Design review of a minibinder against a pentatricopeptide repeat protein

The target is a pentatricopeptide repeat-containing protein from an IRL clade legume, possibly a single domain of it: MSFLRYVVSVSISNSTSCSHSLQHFNDDVVDVVSLFNRMLRNKPTPPAIEFGKILGSLVKDKLYSIVVSLSHQMELTRVTPDFVTYNTLMNSLCHLGHITFSFSILEKILKRGYRPNAITLTTIIKGLCLKGHLHQALQFHDNVLAHRY

The starting binder is a 64-residue helical design: MSKEQRINYFKIVLIGIEVNIEEGEMEEARENLKELKEEMEEFKREYGPHPEVDRLYEKVKSML

Folding the sequences together gives this model.
Amino acid sequence: MSFLRYVVSVSISNSTSCSHSLQHFNDDVVDVVSLFNRMLRNKPTPPAIEFGKILGSLVKDKLYSIVVSLSHQMELTRVTPDFVTYNTLMNSLCHLGHITFSFSILEKILKRGYRPNAITLTTIIKGLCLKGHLHQALQFHDNVLAHRY
Amino acid sequence: MSKEQRINYFKIVLIGIEVNIEEGEMEEARENLKELKEEMEEFKREYGPHPEVDRLYEKVKSML
Repeated sequence: MSFLRYVVSVSISNSTSCSHSLQHFNDDVVDVVSLFNRMLRNKPTPPAIEFGKILGSLVKDKLYSIVVSLSHQMELTRVTPDFVTYNTLMNSLCHLGHITFSFSILEKILKRGYRPNAITLTTIIKGLCLKGHLHQALQFHDNVLAHRY
Repeated sequence: MSKEQRINYFKIVLIGIEVNIEEGEMEEARENLKELKEEMEEFKREYGPHPEVDRLYEKVKSML
């Protein structure tokens, strides 16, 4: 079993929403991951929207661990994600219980001048609640979401 | 970033540092707080102190 298929298999097994379609390693998933990694090596680098399209399709299939892994590869190769990709990454991290990394991404988009939408902020609140950070979820709602109308 | 956006940014970072601490990520919390302090000092030079943000900062600092 190739290292990439092993990593994808381990990552997928933790997603309850994908259990029916991901009990076995899927060839379409392998092809998508291979394409994504090939795009990262292209010169010139493809536009960020092309990476976002791939990550978006993976989120629709609830392949959250794969989204996080590929987004990390973007960072390592210095390919700057667009706003849609950042939202996709935050959603995936929250579903995986990695709330502190989701906060790091939120901080990045705020510094870039992006305005988080209600969906993004609600995703963070859900992530905080799922991890048991209920006081911080209330603080976030009261000090951030409520002021954003 | 507008003044209000910067205030919201500080609050978000401070909440995130509290979560770092609760998760046991103490070194990350200290580093994040140090970076935030520099950004807050820039804000204070431009707009003066913001009492609510300053209180949240001191709360988080006391946890480290």

The site is a mostly helical face of the target, with a hydrophobic center at F103, L106, L110, F140 and V144. Target E107 and K111 line one edge, Q136, Q139 and N143 line the other, and T100 and H133 sit at one end. The binder lays its first helix along this face, with I12 and I15 over the center. Every structure and outcome here is an in silico prediction, and none has been measured. Each mutant is compared with the baseline, the best design up to that point.

E23D shortens a glutamate in the binder's first helix that packs against target H133 and hydrogen bonds to it. The mutant ranks worse, and the model cannot place it reliably. Aspartate keeps the charge but is one carbon shorter, so it may fall short of the histidine.

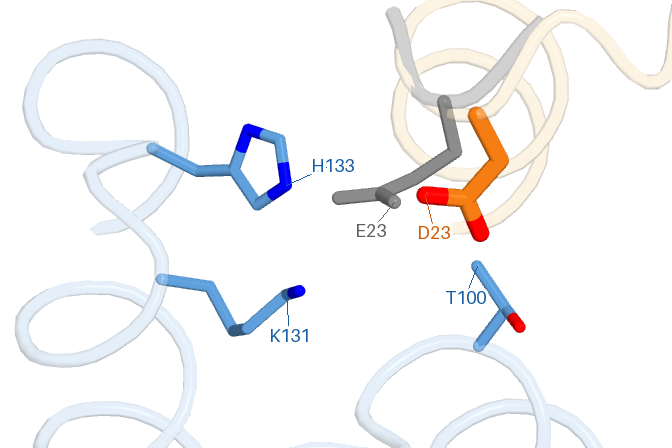
E23D is laid onto the baseline pose near target T100, K131 and H133, with the old side chain gray, the new one orange and target residues blue. Here and below, any dashes link polar atoms that lie close in one sampled model; some don't hold up in repeat predictions, and the text doesn't count them.

N20D puts a negative charge on a first-helix residue that only grazes target T100. It comes out behind in the prediction, with no dependable pose. So light a contact explains little, though an extra acid close to binder E22 and E23 could be unfavorable.

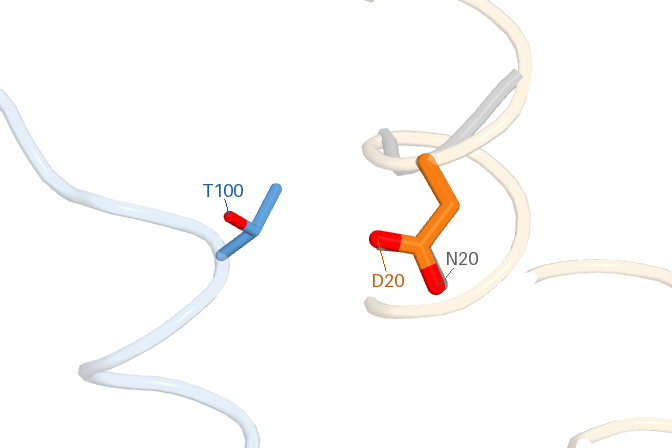
N20D is overlaid on the baseline pose beside target T100.

V13T/E22F changes a binder valine that rests against target E107 and a glutamate that hydrogen bonds to target H133 and Q136. The result is a predicted loss, and the binding mode is uncertain. Threonine makes a packing position more polar, while phenylalanine brings a bulky ring to a polar edge. Either could be responsible.

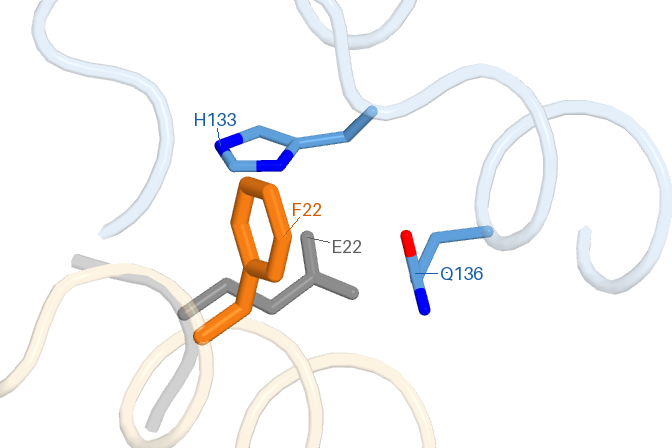
E22F is shown on the baseline pose with target H133 and Q136.

In N8R/E25K/R45K, binder N8 brushes target N143, loop residue E25 hydrogen bonds to target T100, and R45 on the second helix has no steady contact. Together the changes are predicted to destabilize the complex, and no clear pose emerges. The added positive charge at 8 or the charge reversal at 25 may be the cause, but they are not separated here.

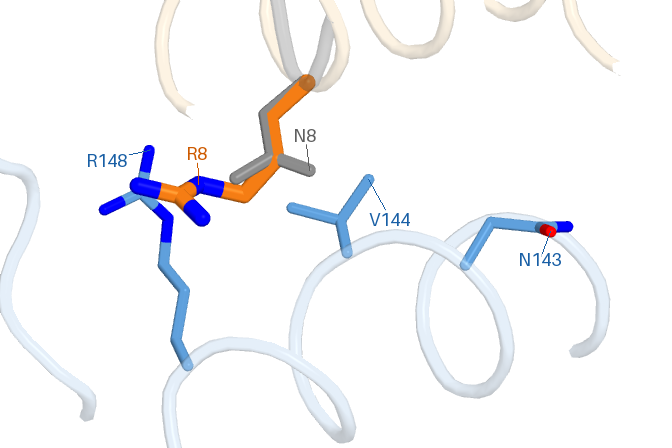
N8R is superimposed on the baseline pose near target N143, V144 and R148.

V19F enlarges a binder valine tucked among target T100, H133 and Q136. This mutant ranks worse and cannot be positioned with confidence. A pocket that suits a small branched side chain probably has no room for an aromatic ring.

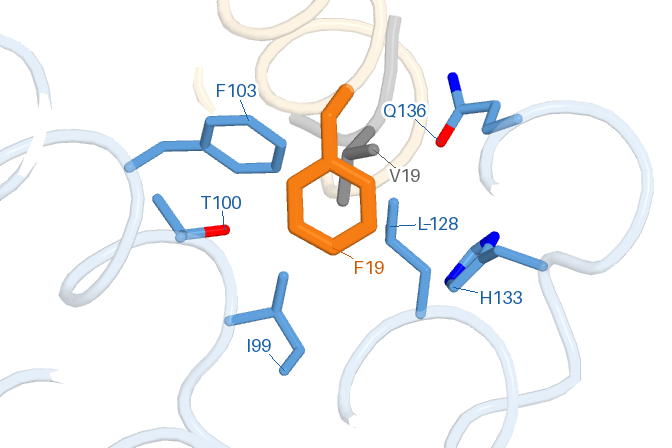
V19F is shown among target I99, T100, F103, L128, H133 and Q136.

N8S/K11I/E23D alters binder N8 and K11, which respectively graze and pack on target N143, along with E23, the partner of target H133. The combination falls behind in the prediction, its placement unresolved. E23D already loses on its own, so little can be concluded about the serine or the isoleucine.

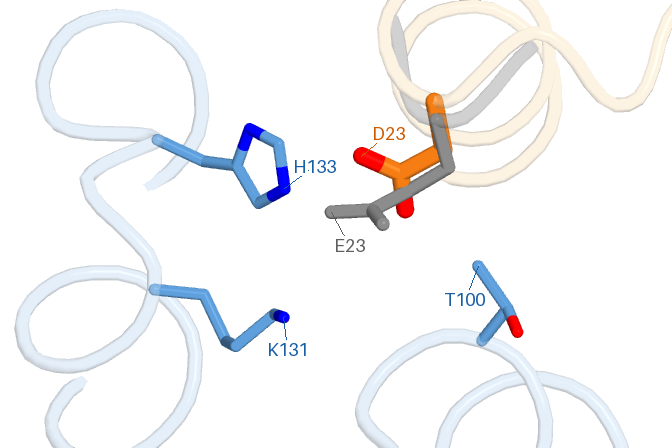
E23D from this mutant is laid onto the baseline pose by target T100, K131 and H133.

E39F/L56F moves to the binder's other helices. E39 on the second forms a salt bridge with target K111, and L56 on the third just reaches target Q139. The pair gives a predicted loss with no trustworthy pose. Phenylalanine cannot keep the salt bridge, and the larger residue at 56 might also disturb the binder's own packing.

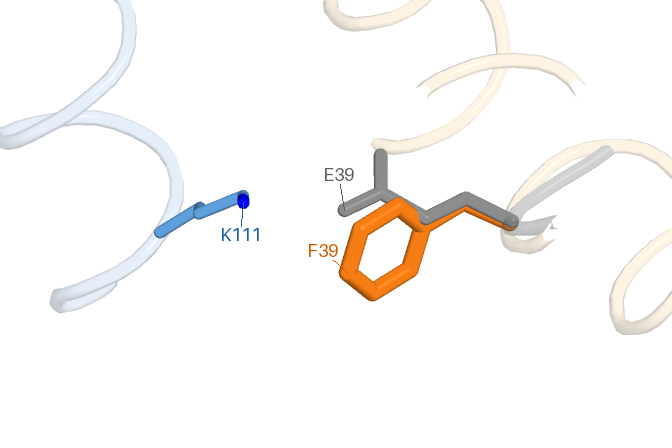
E39F is overlaid on the baseline pose next to target K111.

I15V/E39S/L56P changes those same two positions and trims binder I15, which packs against target F103, Q136, Q139 and F140. It is predicted to destabilize the complex, and the model settles on no arrangement. All three changes are plausible liabilities: valine fills less of the center, serine has no charge for K111, and proline tends to break a helix.

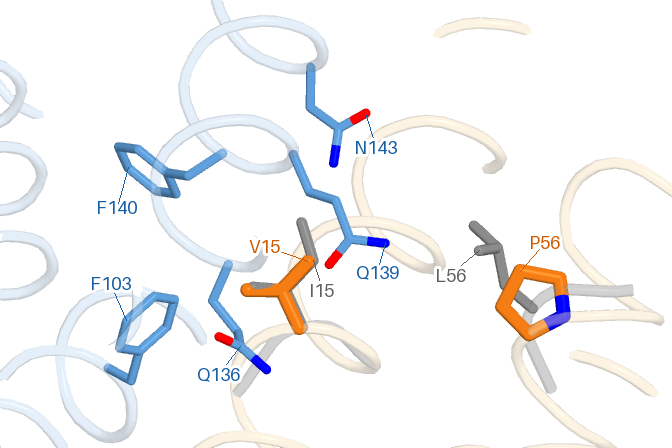
I15V and L56P are shown with target F103, Q136, Q139, F140 and N143.

E18Q/E22L neutralizes two acids on the binder's first helix. E18 hydrogen bonds to target Q136, and E22 to both H133 and Q136. The mutant comes out ahead in the prediction and becomes the baseline. Q18 keeps the bond to Q136 and adds one to Q139, while L22 packs on H133 and Q136 without hydrogen bonding. Farther along, binder N8 gains bonds to target N143 and H147, while binder Y9, I12 and V19 lose touch with target L110, V144 and H133, respectively. An amide can both donate and accept hydrogen bonds, which may suit the target's glutamines, although neither change can be credited alone.

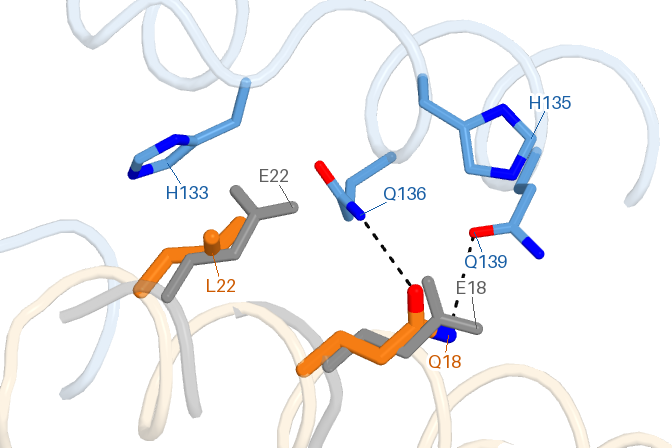
E18Q and E22L are shown facing target H133, H135, Q136 and Q139.

Y9G/E23Q/L56M is built on this baseline. Here binder Y9 packs on target E107 and K111, and L56 lightly touches Q139. Binder E23 lies against target T100, forms a salt bridge with K131 and hydrogen bonds to H133. The predicted loss is large, and no reliable pose remains. Glycine removes the ring and favors a helix less, and glutamine gives up the charge pairing, so the damage may be shared.

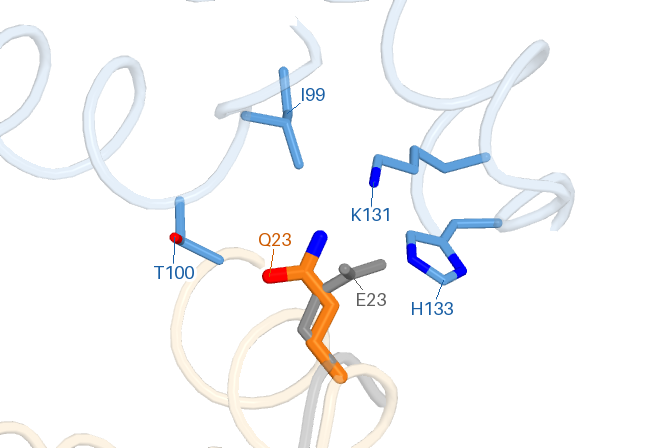
E23Q is placed on the baseline pose among target I99, T100, K131 and H133.

N8K replaces the binder asparagine that now hydrogen bonds to target N143 and H147. It ranks far worse, with its position on the target in doubt. Target R148 is close by, so a long, positively charged side chain may be repelled here. The earlier loss with N8R among the changes fits that reading.

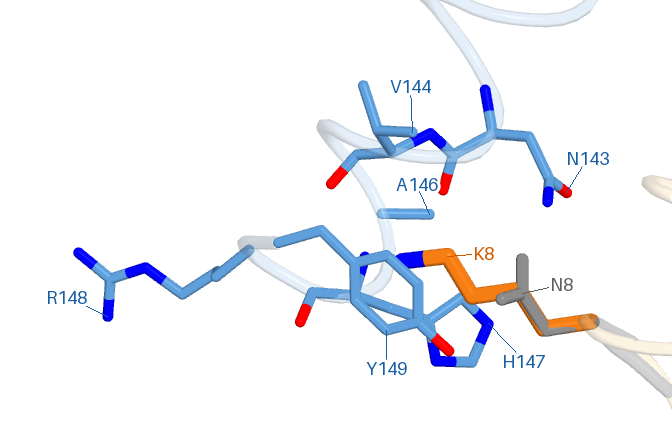
N8K is laid onto the baseline pose beside target N143, V144 and A146 through Y149.

M1F/N20Q/L56H changes three binder residues at the fringe: M1 skims target L110 and K111, N20 skims T100, and L56 skims Q139. The mutant comes out far behind in the prediction and has no convincing pose. These faint contacts do not explain the drop. A polar histidine at 56 could unsettle the binder's fold, but that is a guess.

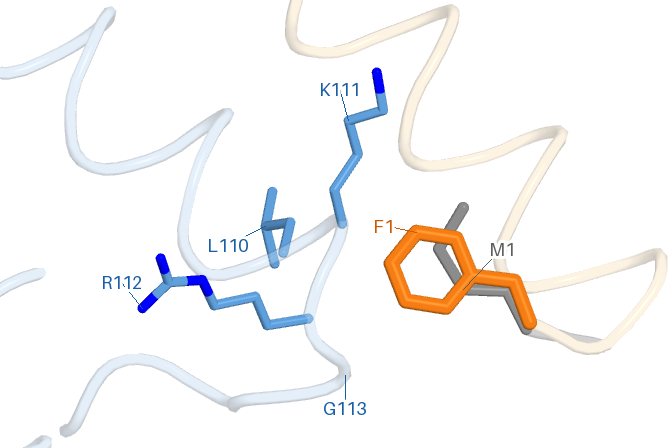
M1F is overlaid on the baseline pose near target L110, K111, R112 and G113.

I12G strips the side chain from a binder residue packed against target F103, L106 and L110. This is predicted to destabilize the complex greatly, and the model can no longer locate the binder with confidence. The likely reason is a cavity at the hydrophobic center, compounded by a more flexible helix.

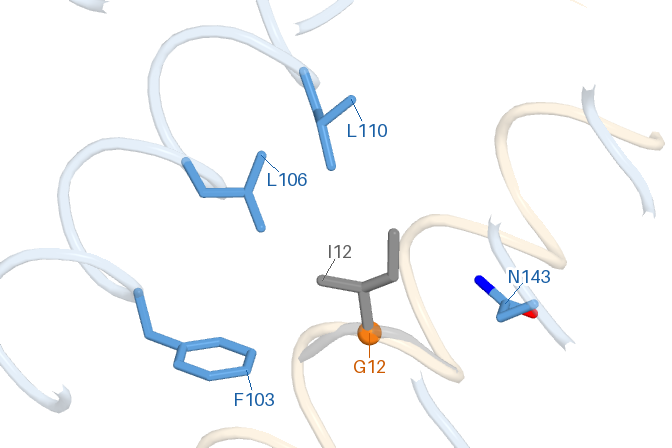
I12G is shown on the baseline pose against target F103, L106, L110 and N143.

V13F puts a ring in place of the binder valine that leans on target E107. A large predicted loss follows, again without a firm pose. Phenylalanine probably crowds this edge of the site. With the earlier V13T combination also losing, the position seems to suit a side chain that is both small and nonpolar.

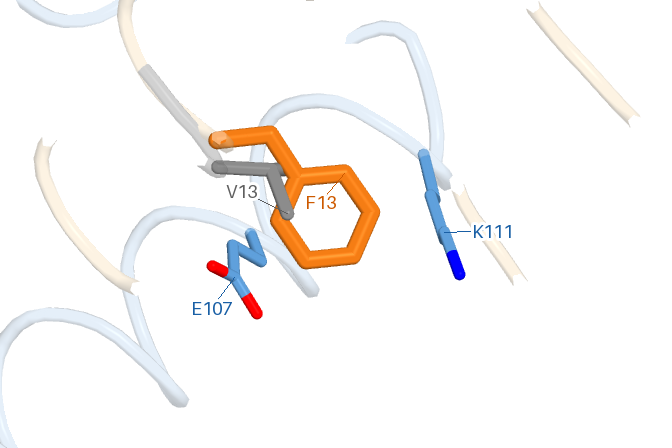
V13F is shown beside target E107 and K111.

N8D swaps an amide for an acid of nearly the same shape, at the binder residue that hydrogen bonds to target N143 and H147. The mutant ranks far better and is carried forward. D8 only brushes those two residues, yet hydrophobic packing grows elsewhere: binder Y9 regains target L110, I12 regains V144, and V19 reaches I99. The direct contacts do not account for the gain. Attraction toward target R148 may help seat the helix, which would also fit the poor showing of lysine.

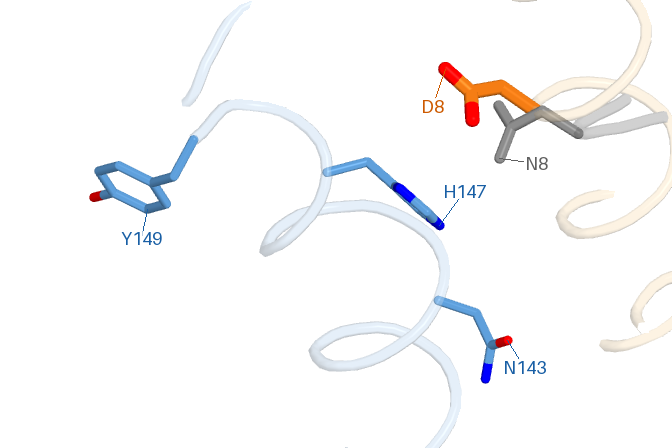
N8D is shown with target N143, H147 and Y149.

S2N/N20Q changes binder S2, an N-terminal loop residue with no steady contact, and N20, which grazes target T100. It comes out behind in the prediction. N2 lightly touches target R115 and Q20 now packs on T100, so the contacts offer no evident reason for the loss.

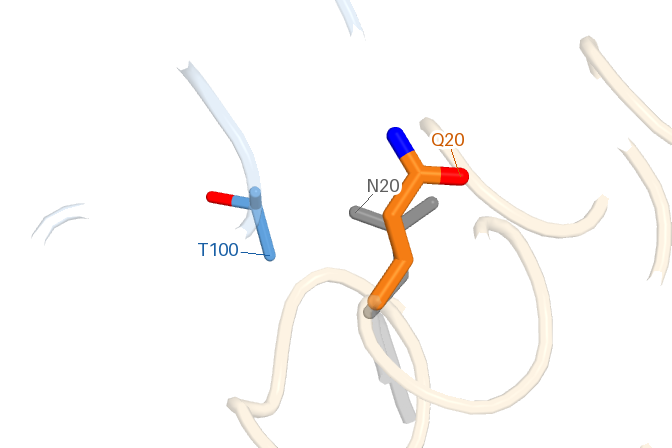
N20Q is shown next to target T100.

S2N/L22K pairs the same loop change with a lysine in place of binder L22, which packs on target H133 and Q136. The outcome is a predicted loss. K22 keeps only the H133 contact, N2 again brushes target R115, and binder V19 slips away from target I99. Reduced packing could be the cause, but so could S2N, which is common to this mutant and the previous one.

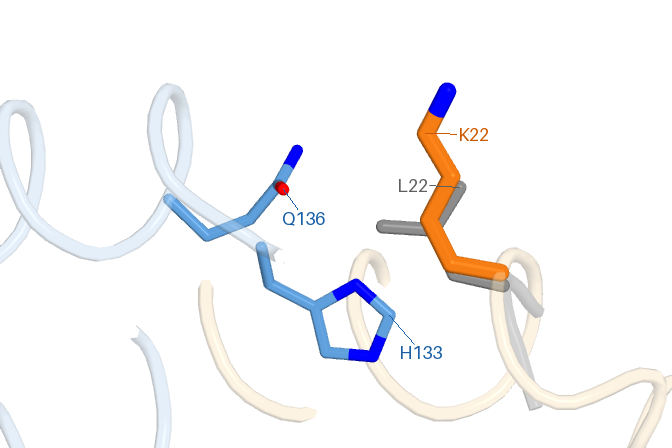
L22K is shown near target H133 and Q136.

N20Q/L22K/K37L combines changes at binder N20, which grazes target T100, and L22, which packs on H133 and Q136, with one at K37, a second-helix residue with no steady target contact. It is predicted to stabilize the complex and becomes the baseline. Q20 packs on T100, K22 packs on H133, and L37 makes no steady contact either. N20Q and L22K each lose alongside S2N, so the serine may matter, perhaps as a cap for the first helix. Alternatively, L37 may help through the binder's fold, or the changes may work only together.

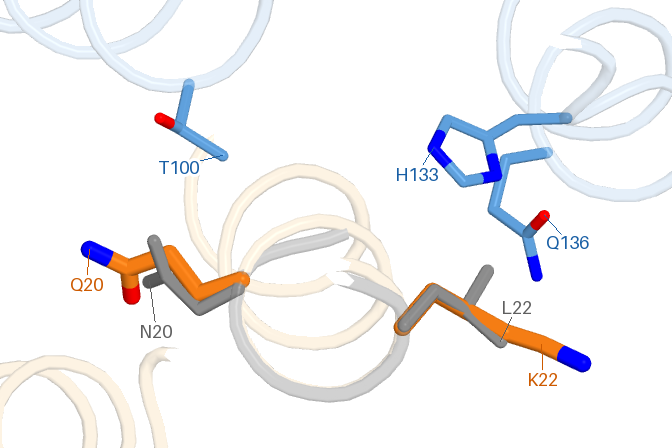
L22K and N20Q are shown with target T100, H133 and Q136.

The best design overall carries N8D/E18Q/N20Q/E22K/K37L relative to the start. It ranks far better than the starting binder, and its predicted interface is confident, with binder D8 now forming a salt bridge to target R148.

Its sequence is: MSKEQRIDYFKIVLIGIQVQIKEGEMEEARENLKELLEEMEEFKREYGPHPEVDRLYEKVKSML

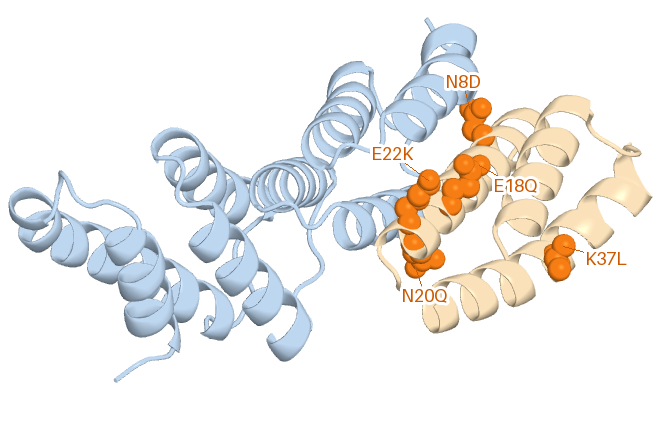
The whole final complex is shown with the target pale blue, the binder pale orange and side chains that differ from the start as orange spheres.

For this target, the predictions favor one helix with closely fitted aliphatic side chains along the hydrophobic center. Binder I12 covers target F103, L106, L110, F140 and V144, I15 sits on F103 and F140 beside the glutamines, and V19 fits among I99, F103, L128 and Q136. Binder Y9 and V13 cover the E107 edge. Glycine at 12 and phenylalanine at 13 or 19 are each predicted to weaken binding.

Around that center, the predictions favor acids facing the target's basic residues: binder D8 at R148, full-length E23 at K131 and H133, and E39 at K111. Aspartate at 8 is the clearest single predicted gain, whereas the case for E39 rests on combined changes. The same caution applies to binder Q18, which hydrogen bonds to target Q136 and Q139, and to Q20 and E25 at target T100. Position 22 accommodates leucine or lysine against H133. The predictions argue against a positive charge at 8 and aspartate at 20 or 23, and, less firmly, against replacing S2 or L56, since every mutant that does so ranks worse.